# Substitutions in a minibinder against a Nocardioidaceae deaminase-reductase domain protein

The target was a bacterial bifunctional deaminase-reductase C-terminal domain-containing protein from Nocardioidaceae.

Target sequence: MTKAWDGLVYIGTSVDGQVARPDGSLDWLLSRGEAAGDAGYSTFMERVDVILMGRATYEVVSGFEPWPYAETPVVVLSTTLTDGQDDRVRVVRSLEEASDLFHSMRAGGVYVDGASTIQSCLAAGWVDELTISQVPVLIGAGIPLFRMLPHDVDLVLERSVVLGGGMVQTTYRVQHS

Starting binder sequence: MSEKMKEILKEVDDYPKRRLKEEGGMSESTFLFLTSQTGDALAVRALANGDVPADIPGDELYRPNN

Modelled complex:
Amino acid sequence: MTKAWDGLVYIGTSVDGQVARPDGSLDWLLSRGEAAGDAGYSTFMERVDVILMGRATYEVVSGFEPWPYAETPVVVLSTTLTDGQDDRVRVVRSLEEASDLFHSMRAGGVYVDGASTIQSCLAAGWVDELTISQVPVLIGAGIPLFRMLPHDVDLVLERSVVLGGGMVQTTYRVQHS
Amino acid sequence: MSEKMKEILKEVDDYPKRRLKEEGGMSESTFLFLTSQTGDALAVRALANGDVPADIPGDELYRPNN
Repeated sequence: MTKAWDGLVYIGTSVDGQVARPDGSLDWLLSRGEAAGDAGYSTFMERVDVILMGRATYEVVSGFEPWPYAETPVVVLSTTLTDGQDDRVRVVRSLEEASDLFHSMRAGGVYVDGASTIQSCLAAGWVDELTISQVPVLIGAGIPLFRMLPHDVDLVLERSVVLGGGMVQTTYRVQHS
Repeated sequence: MSEKMKEILKEVDDYPKRRLKEEGGMSESTFLFLTSQTGDALAVRALANGDVPADIPGDELYRPNN
């Protein structure tokens, strides 16, 4: 079956491609959030029919109060998480199972959330759009958004917008071979 | 759940509310985005530090010695 949904990425990075300091700190991003204004996250979320994340992200966000995803369905990709313990989420055991679920939901947009989940989906050819908000800072050391890719992933520029605070938000479409 | 993960989750439970109070005037949209990215950052930190096991293929890329 041809994939009927788009894998969407929305994330902030430093100019040198980091999503966080080594200790997980986001001070460099948070200090600039107000200056950027509304970077379009609410508009992005209007295109999202379901969120896909891994177990590590799930375990962190499951402790958030309030639940940050409101009524948007959340699917956790995990070979280890027990299903049925949290009715805010559904657990799938493979990307193929996730895709079957997304088709049954008639999902158009899937928010691929979390760097490791993004890496899994990139390797499978399941990321279709990347929106990166680049903060005007080099932090030098950190946790990179991208690690080793098995091959280059070609991108087509769709738009690039200068936001407040020197932030540049760029949206790329992934070119599948 | 390890004692280390319980500590990480305690940090996260308080952090989004604290940032909202400290930033003042932060839009709901910006707050939700930053909350989401905070969760992602802490998850990758936990993988990088070996505090949680790898589960999906992308997790291996963030484990110690990668």

However plausible they look, the structures and binding effects described here were all computed, and none was measured.

## The second and third helices and their adjoining loops

The substitution p.Tyr62Asn, in the binder's third helix, ranked worse than the starting design. The tyrosine had rested against target Ala115, Ser116, Gln119, Ile143 and Arg147 and hydrogen-bonded to the backbone of target Pro144 and Leu145. Asparagine could not be placed reliably, but it was probably too short to replace both the ring and its hydroxyl. Tyrosine stayed.

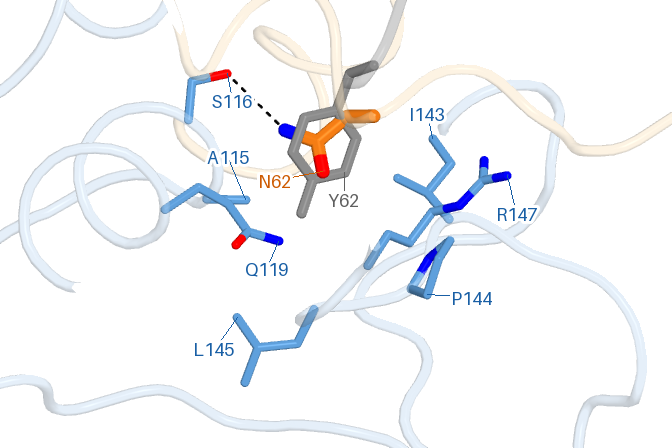
Binder p.Tyr62Asn, with the old side chain in gray, the new one in orange, and target residues including Gln119, Ile143 and Arg147 in blue. Throughout, dashed lines are the polar contacts of just the one model drawn; only those that persist from model to model count as bonds in the text.

In the loop before the binder's second helix, p.Met26Ile gave a predicted gain and was carried forward. Methionine had made a backbone hydrogen bond to target Glu34, whereas isoleucine packed against that residue. Binder Tyr15 gained a hydrogen bond and binder Arg19 a salt bridge to the same glutamate, while binder Glu23 no longer held its negative charge nearby. The benefit may have come from this better electrostatic arrangement as much as from isoleucine itself.

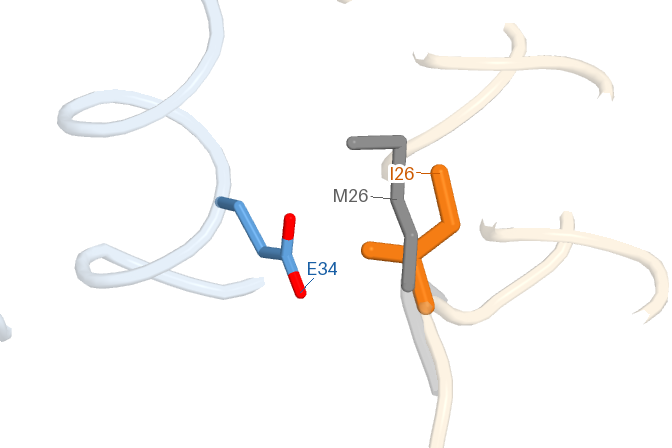
Binder p.Met26Ile beside target Glu34.

The design p.Asp40Tyr + p.Ala43Glu + p.Ile56Arg was predicted to bind worse than the best design so far and was dropped. In the second helix, tyrosine removed a negative charge near target Asp113 and reached target Ile11, Val19 and Leu145. Glutamate hydrogen-bonded to target Thr57, where alanine had simply packed. In the following loop, arginine kept isoleucine's contact with target Leu77 and hydrogen-bonded to target Ser116 and Thr117. Burying larger or charged groups may have cost more than these contacts returned, though no substitution could be blamed individually.

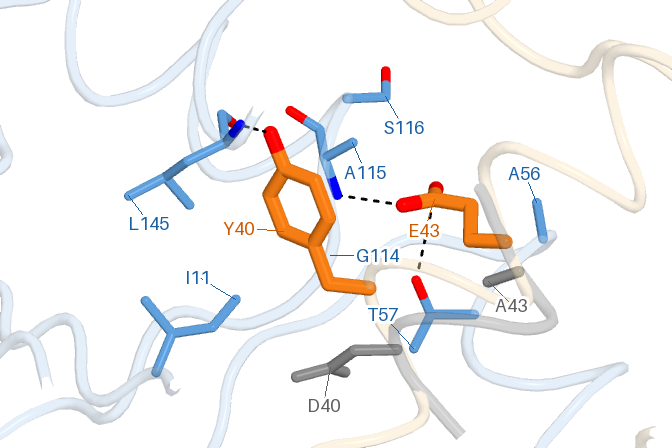
Binder p.Asp40Tyr + p.Ala43Glu with target Ile11, Thr57, Ala115 and Leu145.

With p.Phe33Val + p.Thr35Asn, both in the second helix, the result was a predicted loss, and neither was kept. Phenylalanine had touched target Tyr10 and Tyr41, but valine reached only Tyr41. Asparagine retained threonine's contact with target Phe64 and lost target Pro68. Thinner packing over this largely aromatic surface was a likely cause.

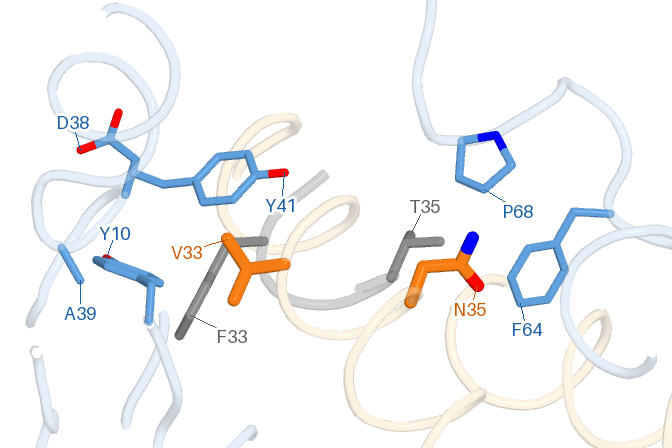
Binder p.Phe33Val + p.Thr35Asn among target Tyr10, Tyr41, Phe64 and Pro68.

The combination p.Ala43Glu + p.Asp55Ser + p.Leu61Pro ranked far worse and was discarded. Beforehand, binder Ala43 had lain against target Ala56 and Thr57, binder Asp55 had hydrogen-bonded from its loop to target Ser78, Thr79 and Thr80, and binder Leu61 had met target Gln119 and Arg147. The new residues had no trustworthy placement. Losing a carboxylate suited to the hydroxyl-rich loop, putting proline into the third helix, or crowding the alanine site could each have contributed.

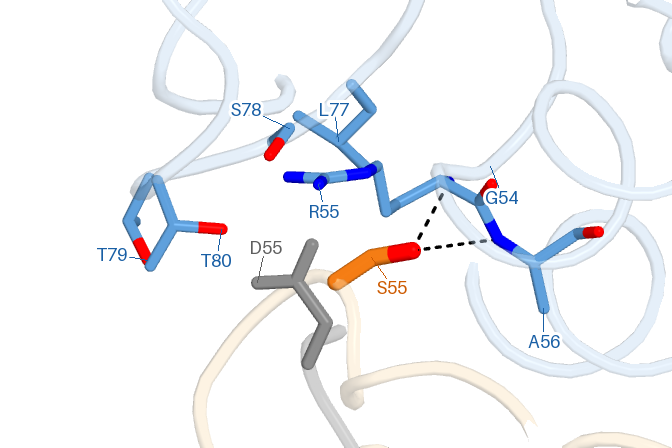
Binder p.Asp55Ser next to target Ser78, Thr79 and Thr80.

Near the start of the second helix, p.Ser29His produced a large predicted loss, so serine remained. It had hydrogen-bonded to target Asp38 and the backbone of target Ser42. Histidine touched both residues but bonded to neither, suggesting that the site suited a small hydroxyl whose geometry an imidazole ring could not reproduce.

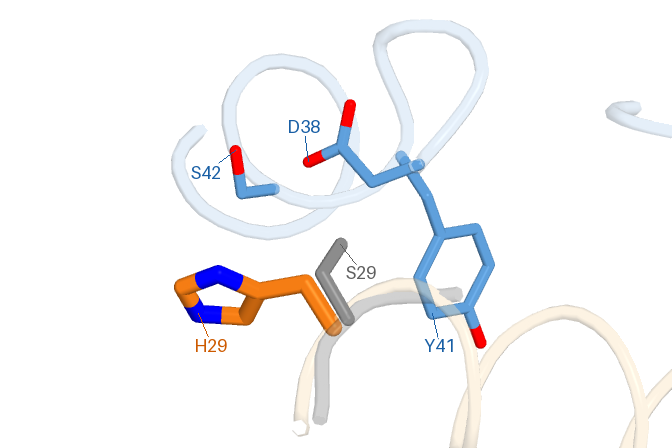
Binder p.Ser29His with target Asp38, Tyr41 and Ser42.

## The first helix and the middle of the interface

The design p.Val12Tyr + p.Gly39Ile + p.Arg45Leu ranked better and became the best design so far. In the first helix, valine had touched target Phe64, whereas tyrosine lay against target Ser25, Leu26 and Leu30 and hydrogen-bonded to the Leu26 backbone. In the second helix, isoleucine filled space beside target Val60, Val61 and Phe64 that glycine had hardly reached. Leucine traded arginine's contacts with target Asp23 and Gly24 for target Pro22 and Ile143. Greater hydrophobic burial plausibly helped, but the credit belonged to the whole set.

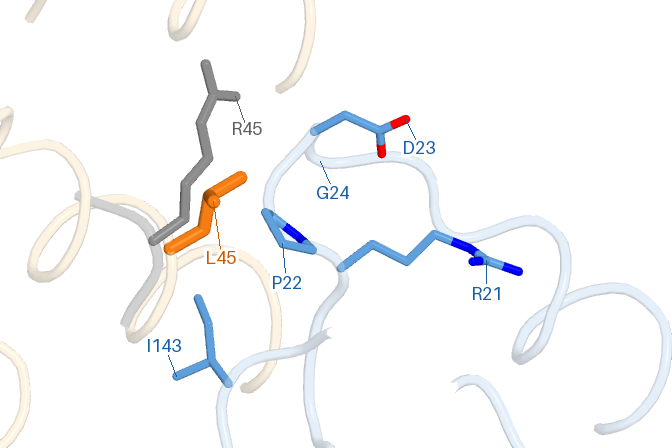
Binder p.Arg45Leu near target Pro22, Asp23, Gly24 and Ile143.

Early in the first helix, p.Lys4Arg left the ranking essentially unchanged and was not adopted. Lysine had only grazed target Asp23, while arginine hydrogen-bonded to its backbone. Such a peripheral bond may have offered little advantage over bonding to water.

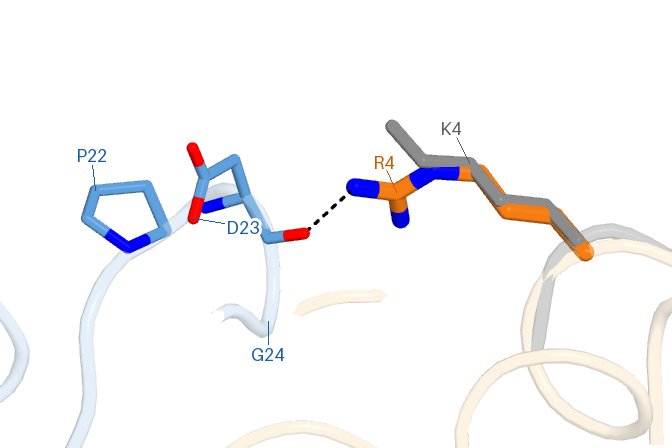
Binder p.Lys4Arg beside target Pro22, Asp23 and Gly24.

The second-helix pair p.Leu32Ile + p.Ala43Leu was predicted to bind worse and was set aside. Isoleucine kept the contact with target Tyr41 but lost target Pro68. The new leucine met target Thr57 and Gly114, where alanine had met Ala56 and Thr57. Nearby, binder Ile39 lost target Val60 and binder Val44 lost target Ala115. Extra bulk may have displaced the helix, although the substitutions were not tested separately.

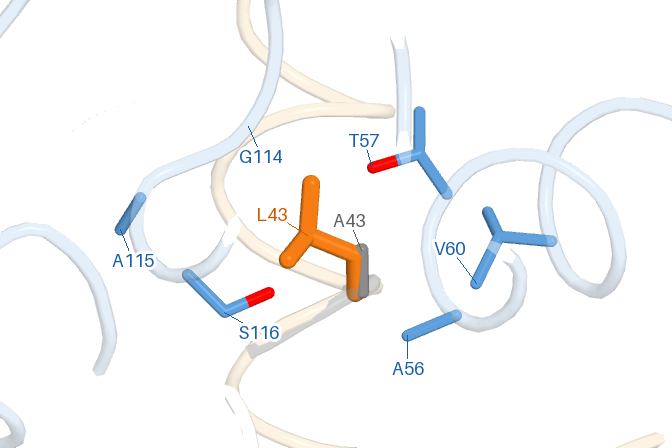
Binder p.Ala43Leu among target Ala56, Thr57, Val60 and Gly114.

In the third helix, p.Gly58Ala ranked about level with the best design so far, and glycine was retained. A backbone hydrogen bond to target Ser120 gave way to packing against target Ser116 and Ser120. Binder Tyr62 also gained contact with target Leu145 while losing Ile143. These small exchanges appeared to cancel.

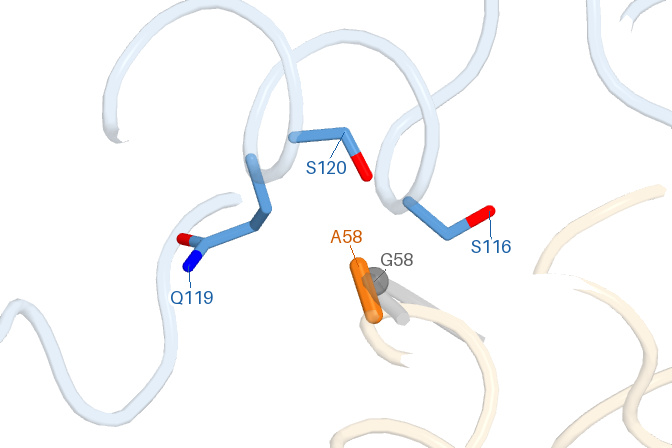
Binder p.Gly58Ala with target Ser116, Gln119 and Ser120.

Pairing p.Ala41Leu + p.Tyr62Thr brought a predicted loss, and neither went forward. In the second helix, leucine added target Trp28 and Leu29 to alanine's contacts with target Val19 and Leu26. Threonine, however, scarcely reached the surface that tyrosine had covered, and the hydrogen bonds to the backbone of target Pro144 and Leu145 disappeared. Given the earlier result for p.Tyr62Asn alone, removing the tyrosine was the likelier cause.

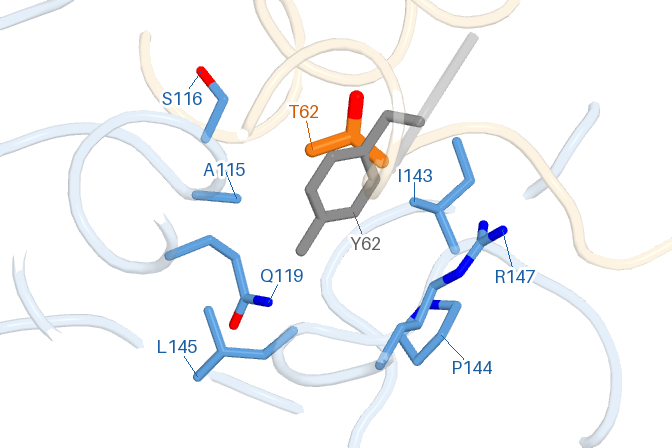
Binder p.Tyr62Thr with target Ala115, Ser116, Ile143, Leu145 and Arg147.

The second-helix substitution p.Val44Ala made no appreciable difference to predicted binding and was not kept. Valine had nestled against target Val19, Ala115 and Ile143, whereas alanine only brushed Val19 and Ile143. The contacts did not explain why losing this packing cost so little.

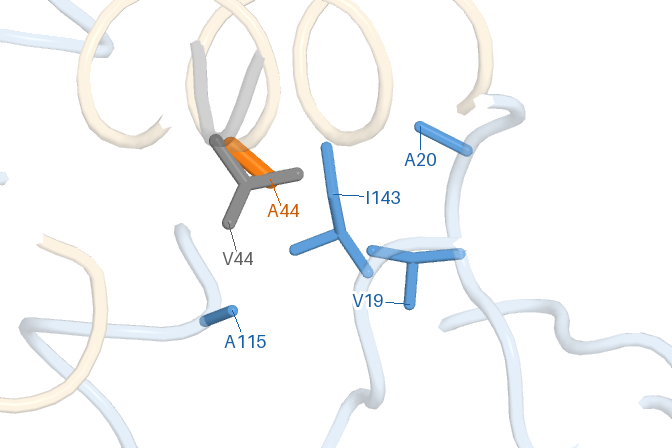
Binder p.Val44Ala near target Val19, Ala115 and Ile143.

With p.Asp40Ser + p.Leu61Tyr, the design ranked about the same, and the best design so far stood. Serine still touched target Ile11 and replaced the like-charge approach to target Asp113 with a hydrogen bond. In the third helix, tyrosine kept leucine's contact with target Gln119 and exchanged target Arg147 for Met148. Either relieving the repulsion mattered little or the substitutions offset each other.

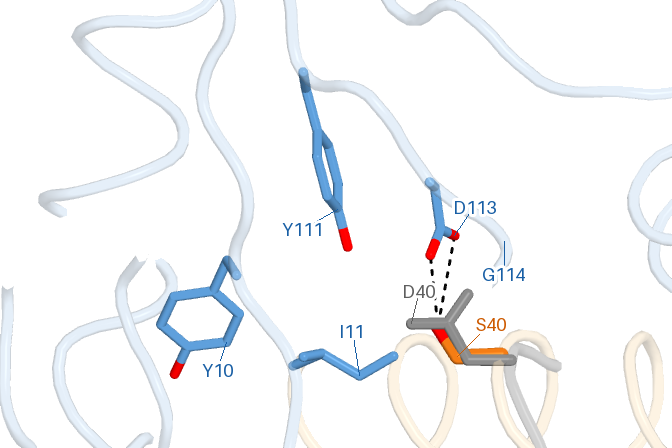
Binder p.Asp40Ser beside target Ile11, Tyr111 and Asp113.

## Around target Phe64

The pair p.Leu9Ile + p.Phe31Tyr was predicted to bind better, and both were carried forward. In the first helix, leucine had contacted target Val60, and isoleucine extended this to target Gly63 and Phe64. In the second helix, phenylalanine and tyrosine alike only skimmed target Pro66. Binder Asp13 also gained a hydrogen bond to the backbone of target Glu65. The contacts suggested a closer fit of the first helix, but a contribution from tyrosine could not be excluded.

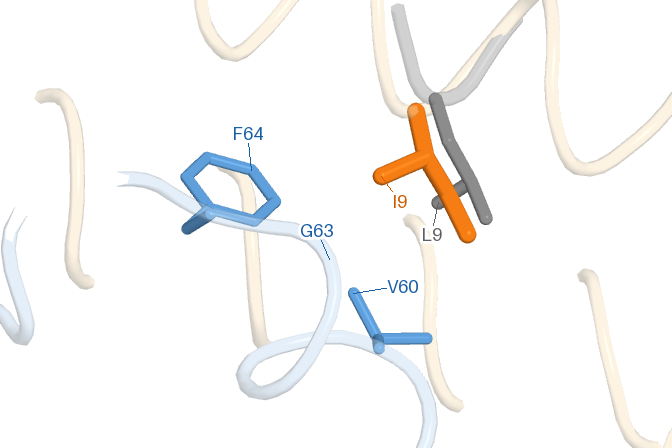
Binder p.Leu9Ile with target Val60, Gly63 and Phe64.

Further along the first helix, p.Pro16Leu yielded a predicted gain and joined the best design so far. Proline had made no consistent target contact, and leucine only lightly met target Leu30 and Phe64, so direct packing explained little. Proline lacks the backbone amide hydrogen used in helical hydrogen bonding, and replacing it may have steadied the helix. Elsewhere, binder Leu32, Leu34 and Ala41 picked up contacts with target Pro68, Glu34 and Ala20, respectively, while binder Tyr12 lost target Ser25.

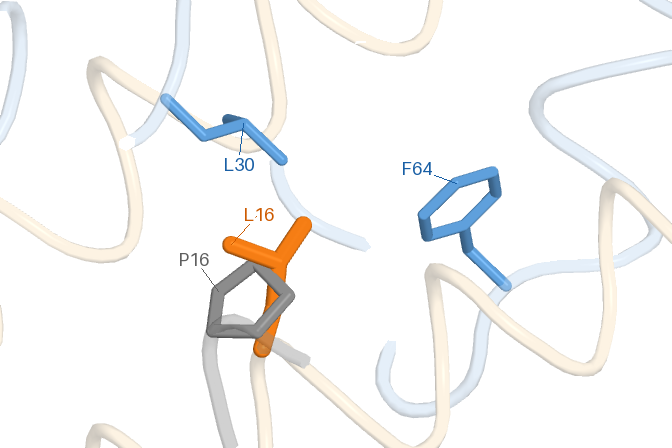
Binder p.Pro16Leu near target Leu30 and Phe64.

## Around target Asp113 and Ser120

On its own, p.Asp40Asn was neutral in the ranking, and aspartate stayed. Asparagine preserved the contact with target Ile11, removed the negative charge near target Asp113 and hydrogen-bonded to the backbone of target Gly114, while binder Val44 lost target Ala115. Like the serine-containing design, this suggested that the apparent repulsion was no great burden.

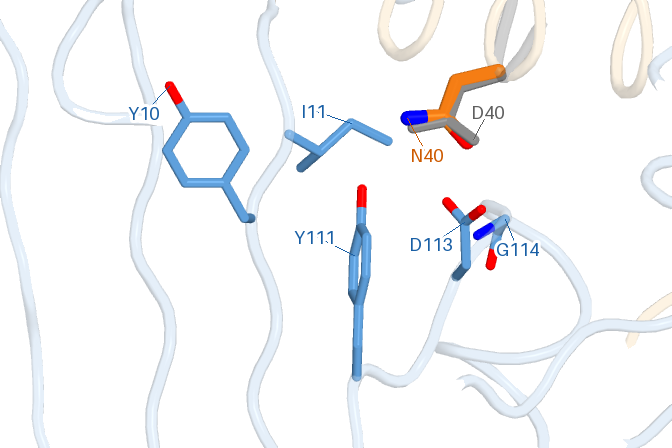
Binder p.Asp40Asn with target Ile11, Asp113 and Gly114.

The design p.Lys17Gln + p.Asp40Arg ranked worse and was dropped. In the first helix, glutamine kept lysine's hydrogen bond to the backbone of target Glu65 but no longer packed against that residue. Arginine turned the like-charge approach to target Asp113 into a salt bridge and hydrogen-bonded to target Tyr111. Meanwhile, binder Phe33, Thr35 and Pro53 lost target Gly33, Pro68 and Arg55, respectively. Accommodating the long side chain may have disturbed the wider fit, though glutamine could have shared the blame.

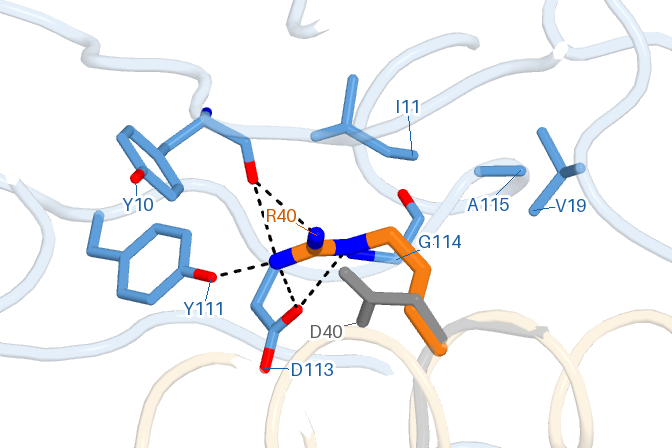
Binder p.Asp40Arg among target Ile11, Tyr111 and Asp113.

At the start of the third helix, p.Pro57His left predicted binding much as it was and was not adopted. Proline had made only glancing contact with target Ser120, and histidine was similarly marginal beside target Gln119, Ser120 and Ala123. The position probably lay too near the rim for this exchange to matter.

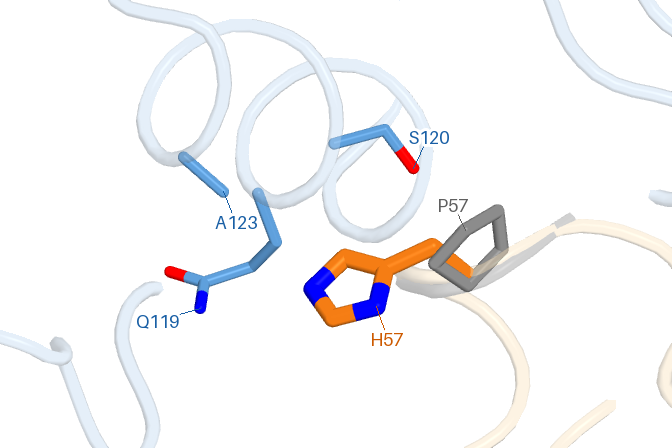
Binder p.Pro57His near target Gln119, Ser120 and Ala123.

## The interface as a whole

The best design overall carried p.Leu9Ile + p.Val12Tyr + p.Pro16Leu + p.Met26Ile + p.Phe31Tyr + p.Gly39Ile + p.Arg45Leu. It ranked far better than the start, and its interface was predicted with confidence.

Final binder sequence: MSEKMKEIIKEYDDYLKRRLKEEGGISESTYLFLTSQTIDALAVLALANGDVPADIPGDELYRPNN

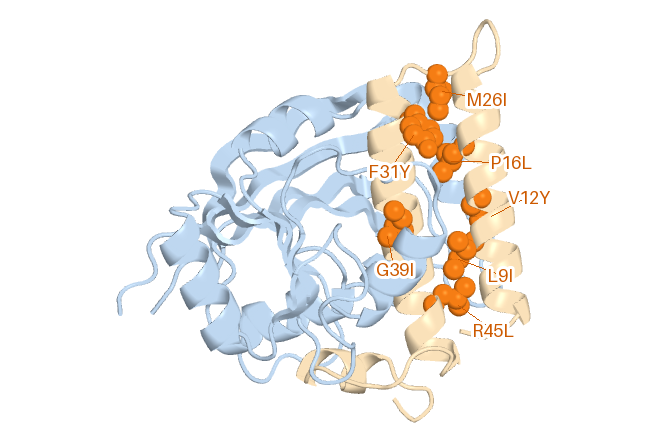
The whole final complex, with the target in pale blue, the binder in pale orange and the side chains that differ from the start as orange spheres.

The predictions favored a binder with broad hydrophobic contact along its second helix. Binder Phe33 met target Tyr10 and Tyr41, binder Ile39 covered target Val60, Val61 and Phe64, and binder Leu45 reached target Pro22 and Ile143. Binder Ile9 and Tyr12 extended this surface from the first helix, although all these residues were tested only in combinations. Single substitutions supported leucine over proline at binder position 16, and isoleucine at position 26 beside target Glu34.

Toward the ends of the interface, the predictions favored well-placed hydrogen bonds: a small hydroxyl at binder position 29 for target Asp38, a tyrosine at position 62 reaching the backbone of target Leu145, and, less certainly, an aspartate at position 55 for target Ser78, Thr79 and Thr80.

They argued against histidine at binder position 29 and short polar residues at position 62. Every design that enlarged binder Ala43, or put tyrosine or arginine at position 40, also ranked worse, always alongside other substitutions. Alanine at 43 and a compact polar residue at 40 were therefore the safer predicted choices, even where larger side chains offered new hydrogen bonds or a salt bridge.